Q: The target is a carrier domain-containing protein from Gammaproteobacteria.

Target sequence: MDKSRVIDILKRIIAEDLDLNIGYDQIDDAASFLEDGLALDSISMAEFINLLEGRFQIRILDEDLETATFCSLDSVAALVQARMAERACEVEA

Starting antibody Fv, each chain numbered sequentially: VH: EVKLVESGGGLVKPGGSLKLSCAASGFTSNVRLMSWIRQTPEKRLEWVATITNKGTLIYYPDSVKGRFTISKDNARNTLYLQMSSLRSGDTALYYCTRVYKNPVLTRVWGQGTTVTVSS VL: DVLMTQTPLSLPVSLGDQASISCRSSQSLQNPILGAELEWYLQKPGQSPKLLIYKISNRFSGVPDRFSGSGSGTDFTLKISRVEAEDLGVYYCFQFYRRPETFGSGTKLEIK

Computed backbone of the complex, before any changes:
């Protein structure tokens, strides 16, 4: 799955599922999840991670949860792609 | 101020069913999620169900998954727990809770309703 | 599941004593993304649990300053500097950092 499609799905989760009162078109690819951007609280962040794990059939580990990754939607999408690629290799091996 | 009042508890035989209700009054904005938490006769607290405010994420522990269903009616400001295939281990005081942000995340608890599962 | 181990299970005290309650989790409850979602509750007889401390160390509104929370990672402590009669009851630590949310087994604070 290419990155733009991952970003589309992540934006839909943010706009539709997290009760943040923000529209799809208001979400920039560079949007931070942190205090300088969307500022998700701990419950909304946990919901976001749970939903993306289900949508992409991946697992996000605690060591994946880094400020450098969650400072932009683009970085989160790259993490998702990496985890999808790892699952594909594991199935083939 | 949020006030939560549970109802629907009672005595039921193993294998039976009950539906719990929780009416909320007072301040109702900024709700993040709603949960049922039960307290066993041994005074252990156990989480049993969560529904997010939008209803898009619902989850349960394995101990009740497939037997319990959480739902809500936003128009009536009411949370439900449908319990089926009840076991003696489900005997507990069932609390309704809500988590909201004002300005920090805060869990509000009801007074509880007692479910007793006995032959 | 995150296992929450409380010690002691029973803590007999005299009024005015200092009390200390420990909570240990089976995995870290702190992360810059998920936060630090460890709470302490007091349940007095006949009442629902009431929040004392949120995010490890922050006193909830109206909680006396004789209560303090501390800790990091997997080890957390609730301290009461001078126990009063109104402090008696069962204390629970609680995490909602990871699904499923889990409680410690409780610590009964009681008079010797």
């Amino acid at each position: 799955m290419d990155k733009s499609r991952v970003i589309d799905i992540l934006k839909r989760i943010i706009a539709e599922d997290l009760d943040l009162n923000i529209g799809y078109d208001q979400i920039d690819d560079a949007a931070s999840f942190l205090e300088d951007g969307l500022a998700l609280d701990s419950i909304s962040m946990a919901e976001f991670i749970n939903l993306l794990e289900g949508r992409f059939q991946i697992r996000i580990l605690d060591e994946d949860l880094e400020t450098a990754t969650f400072c932009s939607l683009d970085s989160v999408a790259a993490l998702v792609q990496a985890r999808m690629a790892e699952r594909a290799c594991e199935v083939e091996a | 101020e949020v006030k939560l009042v549970e109802s629907g508890g009672g005595l039921v035989k193993p294998g039976g069913s009950l539906k719990l209700s929780c009416a909320a009054s007072g301040f109702t904005s900024n709700v993040r999620l709603m949960s049922w938490i039960r307290q066993t006769p041994e005074k252990r607290l156990e989480w049993v169900a969560t529904i997010t405010n939008k209803g898009t994420l619902i989850y349960y522990p394995d101990s009740v998954k497939g037997r319990f269903t959480i739902s809500k009616d936003n128009a009536r400001n009411t949370l439900y727990l449908q319990m089926s295939s009840l076991r003696s281990g489900d005997t507990a005081l069932y609390y309704c809770t809500r988590v909201y942000k004002n300005p920090v995340l805060t869990r509000v608890w009801g007074q509880g309703t007692t479910v007793t599962v006995s032959s | 599941d995150v296992l929450m181990t409380q010690t002691p299970l029973s803590l007999p005290v005299s009024l005015g004593d200092q009390a200390s309650i420990s909570c240990r989790s089976s995995q870290s409850l702190q992360n810059p993304i998920l936060g630090a979602e460890l709470e302490w509750y007091l349940q007095k007889p006949g009442q629902s649990p009431k929040l004392l401390i949120y995010k490890i160390s922050n006193r909830f509104s109206g909680v006396p300053d004789r209560f303090s929370g501390s800790g990091s990672g997997t080890d957390f402590t609730l301290k009461i500097s001078r126990v009063e009669a109104e402090d008696l009851g069962v204390y629970y630590c609680f995490q909602f950092y990871r699904r499923p949310e889990t409680f410690g087994s409780g610590t009964k604070l009681e008079i010797k």

A: All structures and binding outcomes here are computed predictions, not measurements.

Q: The first mutant is heavy-chain R32M + light-chain N31R. R32, in CDR-H1, forms a salt bridge with target D41 and rests against I43, while N31, in CDR-L1, touches target L65. What happens?

A: Predicted binding is weaker than for the starting design. M32 still meets I43 but cannot pair with D41, and R31 only grazes target D62. The missing salt bridge is a plausible cause.

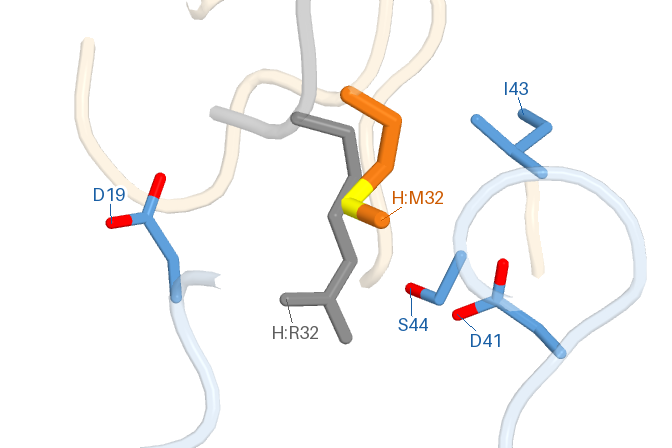
Heavy-chain R32M near target D19, D41, I43 and S44, with the old side chain gray, the new one orange and target residues blue. Here and below, any dashes link polar atoms that lie close in one sampled model; the description keeps to bonds found in a majority of the models.

Q: What about heavy-chain L57P + L105S? L57, in CDR-H2, lies against target E47 and N50, and L105, in CDR-H3, against D41 and I43.

A: The predicted loss is large. The complex cannot be modelled reliably, so the new contacts are unknown. Proline may distort its loop, and serine offers little nonpolar surface.

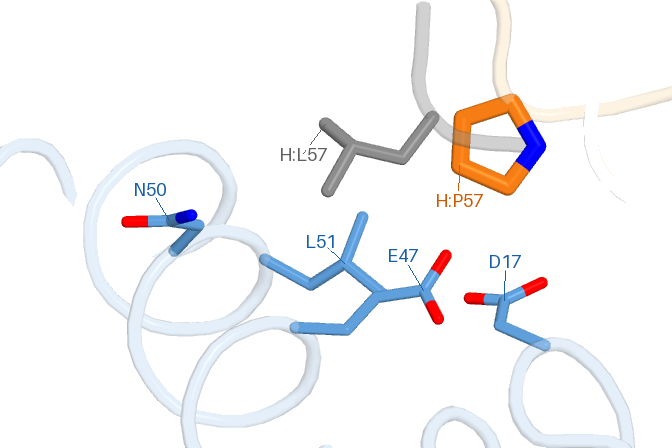
Heavy-chain L57P with target D17, E47, N50 and L51.

Q: Light-chain Q30D + G35Q changes CDR-L1 residues that have no consistent target contact. How does it fare?

A: It brings a predicted gain and becomes the best design so far. D30 stays clear of the target and Q35 only brushes target S42, so contacts explain little.

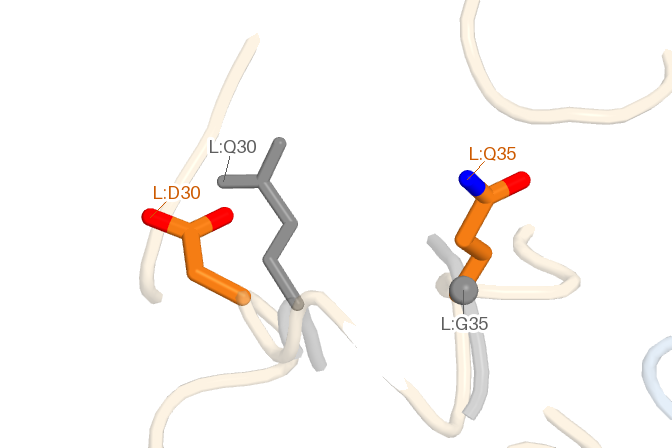
Light-chain G35Q and Q30D, with no target residue near enough to draw.

Q: Next is heavy-chain R32S + N53M. R32 now hydrogen-bonds to target S44 as well as contacting D41 and I43. N53, in CDR-H2, hydrogen-bonds to target D19.

A: This is expected to be a weaker binder. S32 hardly reaches I43, and M53 finds no lasting partner. Both acidic loop residues, D19 and D41, lose a polar contact, which probably explains it.

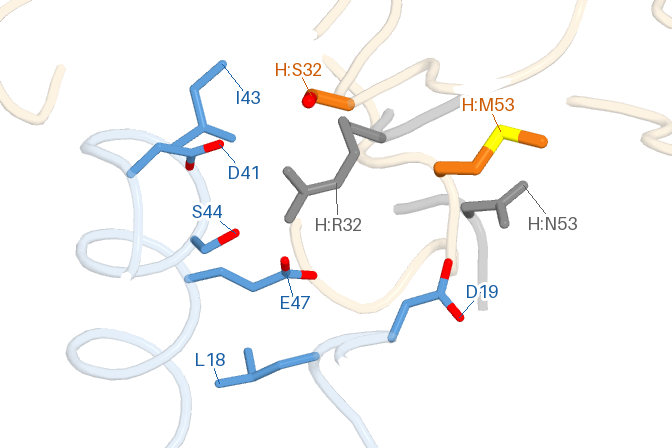
Heavy-chain R32S and N53M with target L18, D19, D41, I43, S44 and E47.

Q: And heavy-chain T52K + light-chain F96L? T52, in CDR-H2, sits against target E47, and F96, in CDR-L3, against I43.

A: Predicted binding is about unchanged, so neither change is kept. L96 still covers I43. K52 skims target D17, L18, D19 and E47 without forming a salt bridge, and heavy-chain N53 loses its bond to D19. Positive charge near acids is apparently not enough.

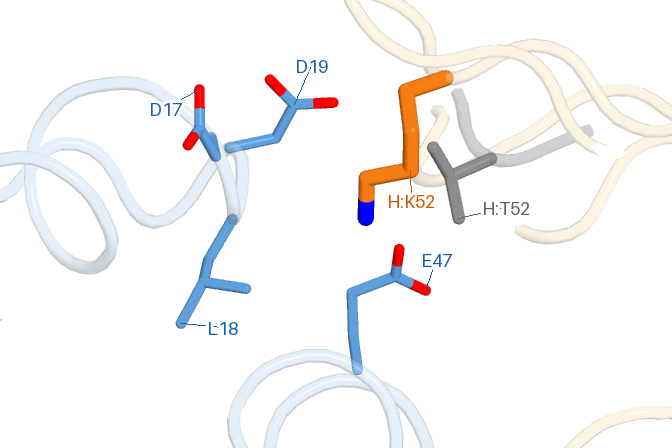
Heavy-chain T52K with target D17, L18, D19 and E47.

Q: Heavy-chain T52S + light-chain Q35L alters that same contact with target E47, along with the faint one to S42. What results?

A: A predicted loss. S52, lacking threonine's methyl group, makes only slight contact with E47, and L35 is still marginal at S42. Heavy-chain T56 and light-chain N31 also lose hydrogen bonds to the target backbone, hinting at a small shift in fit.

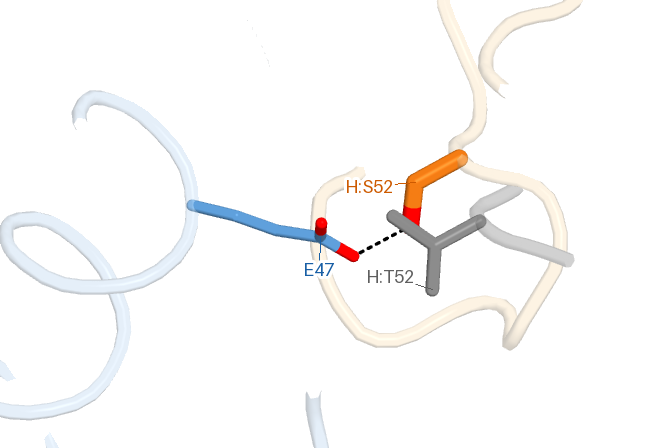
Heavy-chain T52S beside target E47.

Q: What if heavy-chain T52S, at target E47, accompanies light-chain R98K? R98, in CDR-L3, forms salt bridges with target E53 and D62 and hydrogen-bonds to the I60 backbone.

A: Predicted binding is weaker. K98 keeps only the D62 bridge, likely because lysine cannot span several partners as arginine's broad guanidinium group does. S52 again only grazes E47 and may share the blame.

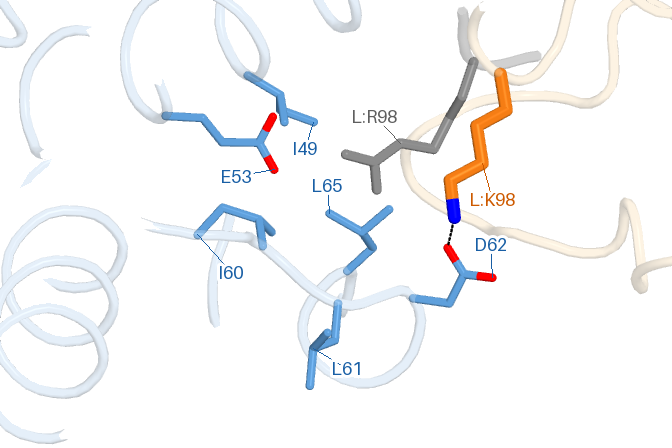
Light-chain R98K with target I49, E53, I60, L61, D62 and L65.

Q: Consider light-chain D30Q + E37Q. D30 has no regular partner, while E37, in CDR-L1, touches and hydrogen-bonds to target S42.

A: The mutant is expected to bind more weakly. Q37 keeps the hydrogen bond but fits less closely, and Q30 stays away from the target. Light-chain R98 and heavy-chain T56 lose bonds to the target backbone, so the effect may be indirect.

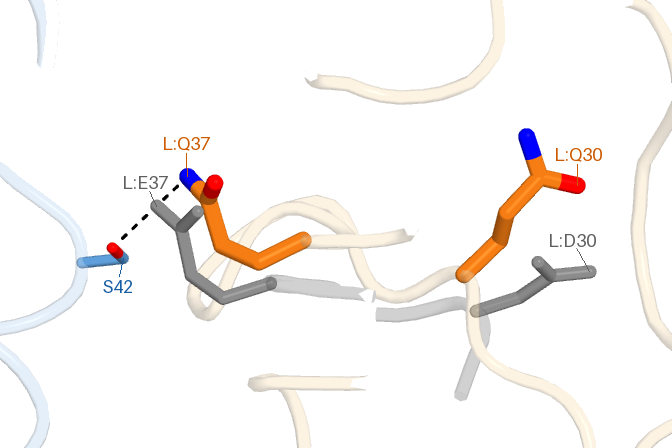
Light-chain E37Q and D30Q, with target S42.

Q: How about heavy-chain T56R + light-chain P32M? T56, in CDR-H2, touches target D17 and bonds to its backbone. P32, in CDR-L1, rests on target T67.

A: The outcome is a predicted loss. R56 contacts target E16 and D17 and bonds to the L18 backbone, but M32 scarcely reaches T67. Heavy-chain T52 leaves E47 and V99 leaves I43, suggesting that the new contacts come at the expense of the central fit.

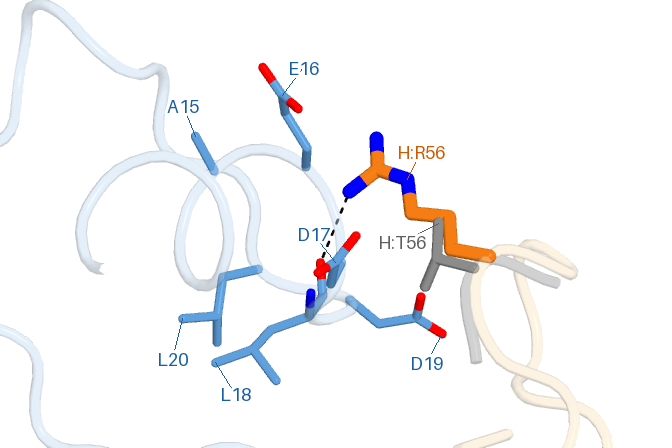
Heavy-chain T56R with target A15, E16, D17, L18, D19 and L20, the old binder overlaid on the new pose.

Q: Light-chain Y97R + P100S lies in CDR-L3. Y97 touches and hydrogen-bonds to target D62, and P100 has no stable contact. What follows?

A: A large predicted gain makes this the best design so far. R97 forms a salt bridge with D62, and the light-chain R98 backbone gains a bond to target N50. S100 makes no contact, but removing proline may let the loop settle. Either change could be responsible.

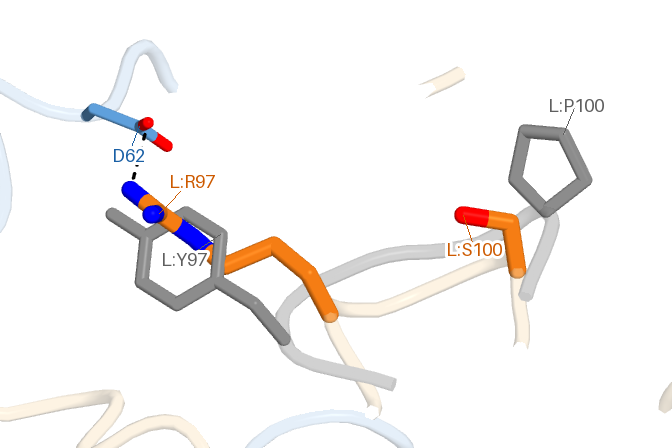
Light-chain Y97R and P100S, with target D62.

Q: Then comes light-chain I33Y + F96L. I33, in CDR-L1, nestles among target M45, L65, E66 and F70. F96 now covers target I43 and A46.

A: Predicted binding is much weaker. Y33 leaves M45 and L65 for target L34, T67, A68, F70 and C71, bonding to the T67 backbone. L96 only skims S42 and I43. Since F96L appeared earlier without a net loss, the likelier problem is a tyrosine too bulky for this nonpolar patch.

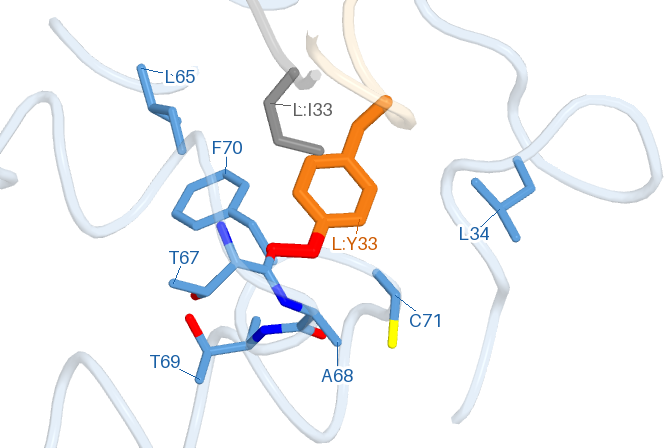
Light-chain I33Y with target L34, L65, T67, A68, T69, F70 and C71.

Q: What of heavy-chain T56H + light-chain L34I? T56 touches target D17 and now hydrogen-bonds to E47. L34, in CDR-L1, lies on target M45, A46, I49 and L65.

A: Predicted binding holds level, and the changes are dropped. H56 trades the E47 bond for contact with target L51, while I34 keeps all but M45. Similar nonpolar bulk seems to serve at light-chain 34.

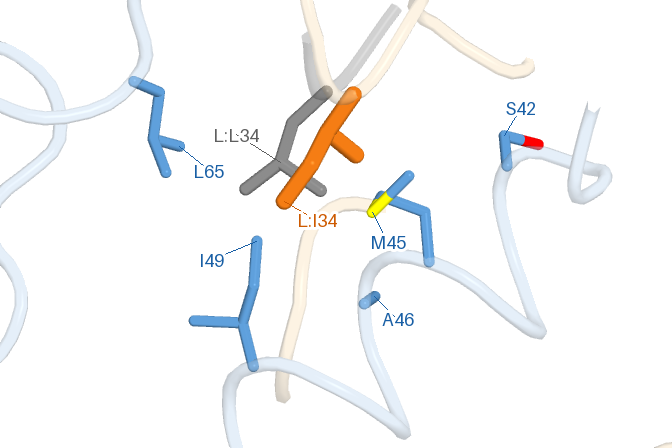
Light-chain L34I with target S42, M45, A46, I49 and L65.

Q: And light-chain D30L + E37Q? D30 still has no partner, and E37 still touches and bonds to target S42.

A: There is no clear predicted difference, so the best design so far stands. L30 makes no contact, and Q37 keeps both interactions with S42. A neutral amide can apparently do this job, although the earlier mutant with E37Q was a predicted loss.

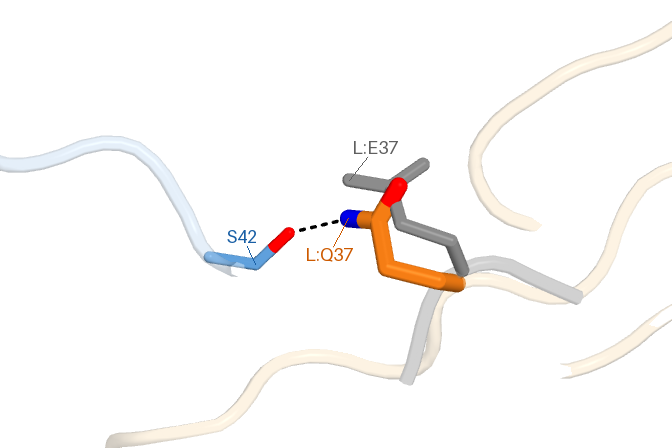
Light-chain E37Q beside target S42.

Q: Light-chain F96Y + R97Y changes the ring on target I43 and A46 and the arginine paired with D62. How does it compare?

A: It is expected to be a stronger binder and becomes the best design so far. Y96 keeps both contacts, and Y97 touches and hydrogen-bonds to D62. Light-chain Q27 gains a bond to D62, and N31 to the target L65 backbone, which may help. The salt bridge at 97 thus looks dispensable, and P100S may have contributed to the earlier gain.

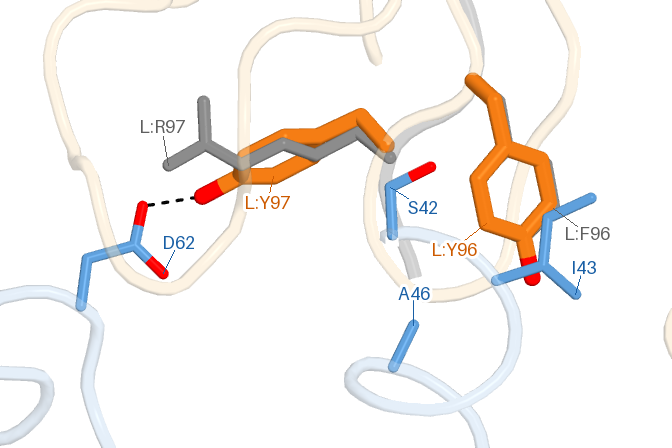
Light-chain F96Y and R97Y with target S42, I43, A46 and D62.

Q: What does heavy-chain K54R + L105P do? K54, in CDR-H2, touches target D17 and D19 and bonds to the E16 backbone. L105 lies on target D41 and I43.

A: It gives a predicted loss. R54 keeps those contacts and adds a salt bridge with D19, but P105 loses touch with the target. Uncovering I43, or bending CDR-H3, probably outweighs the new charge pair.

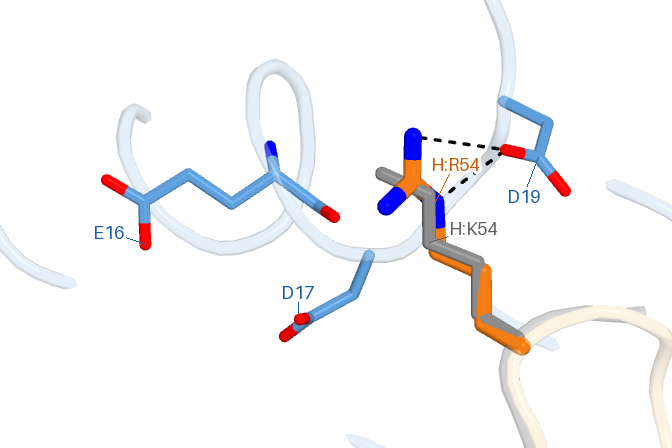
Heavy-chain K54R with target E16, D17 and D19.

Q: And heavy-chain L33F + light-chain Y96P? Both L33, in CDR-H1, and Y96 press on target I43, and Y96 also meets A46.

A: Expected binding falls sharply. F33 still touches I43, but P96 hardly does, and heavy-chain R32 and V99 lose it too. The cluster around I43 seems to break up, through the missing ring, crowding by F33, or both.

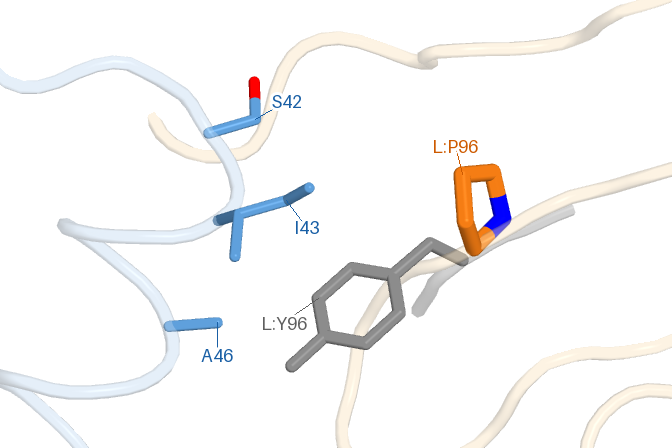
Light-chain Y96P with target S42, I43 and A46.

Q: Which design is best overall?

A: The one carrying light-chain Q30D + G35Q + F96Y + P100S, with Y97 restored and the heavy chain unchanged. Its predicted binding is much stronger than at the start, and its interface is modelled with confidence.

Final sequence: VH: EVKLVESGGGLVKPGGSLKLSCAASGFTSNVRLMSWIRQTPEKRLEWVATITNKGTLIYYPDSVKGRFTISKDNARNTLYLQMSSLRSGDTALYYCTRVYKNPVLTRVWGQGTTVTVSS VL: DVLMTQTPLSLPVSLGDQASISCRSSQSLDNPILQAELEWYLQKPGQSPKLLIYKISNRFSGVPDRFSGSGSGTDFTLKISRVEAEDLGVYYCFQYYRRSETFGSGTKLEIK

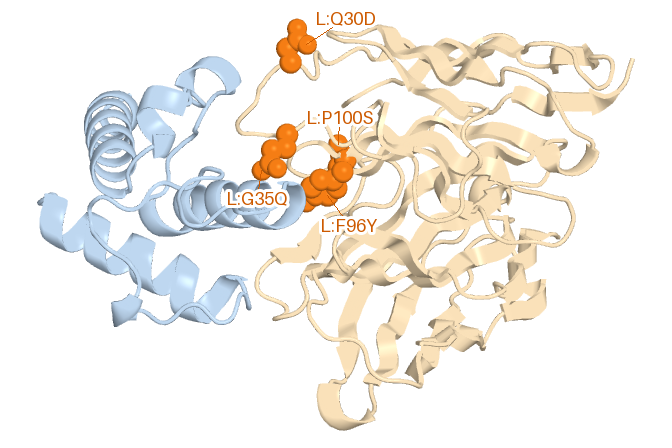
The whole final complex, with the target pale blue, the binder pale orange and side chains that differ from the start as orange spheres.

Q: What does this target want from a binder?

A: The predictions favor close nonpolar cover for target I43, on its helix, from heavy-chain L33, V99 and L105 and an aromatic ring at light-chain 96. The target patch around M45, L65 and F70 suits aliphatic side chains at light-chain 33 and 34.

The surrounding acids favor well-placed partners: arginine at heavy-chain 32 for D41, arginine at light-chain 98 for E53 and D62, tyrosine or arginine at light-chain 97 for D62, and a hydrogen-bond donor at heavy-chain 53 for D19. Target S42 takes a polar partner at light-chain 37.

Since every change came in a pair, individual effects remain inferences. Still, the predictions argue against proline at heavy-chain 57 or 105 or light-chain 96, a bulky ring at light-chain 33, serine at heavy-chain 52, and new peripheral contacts that cost the cover on I43.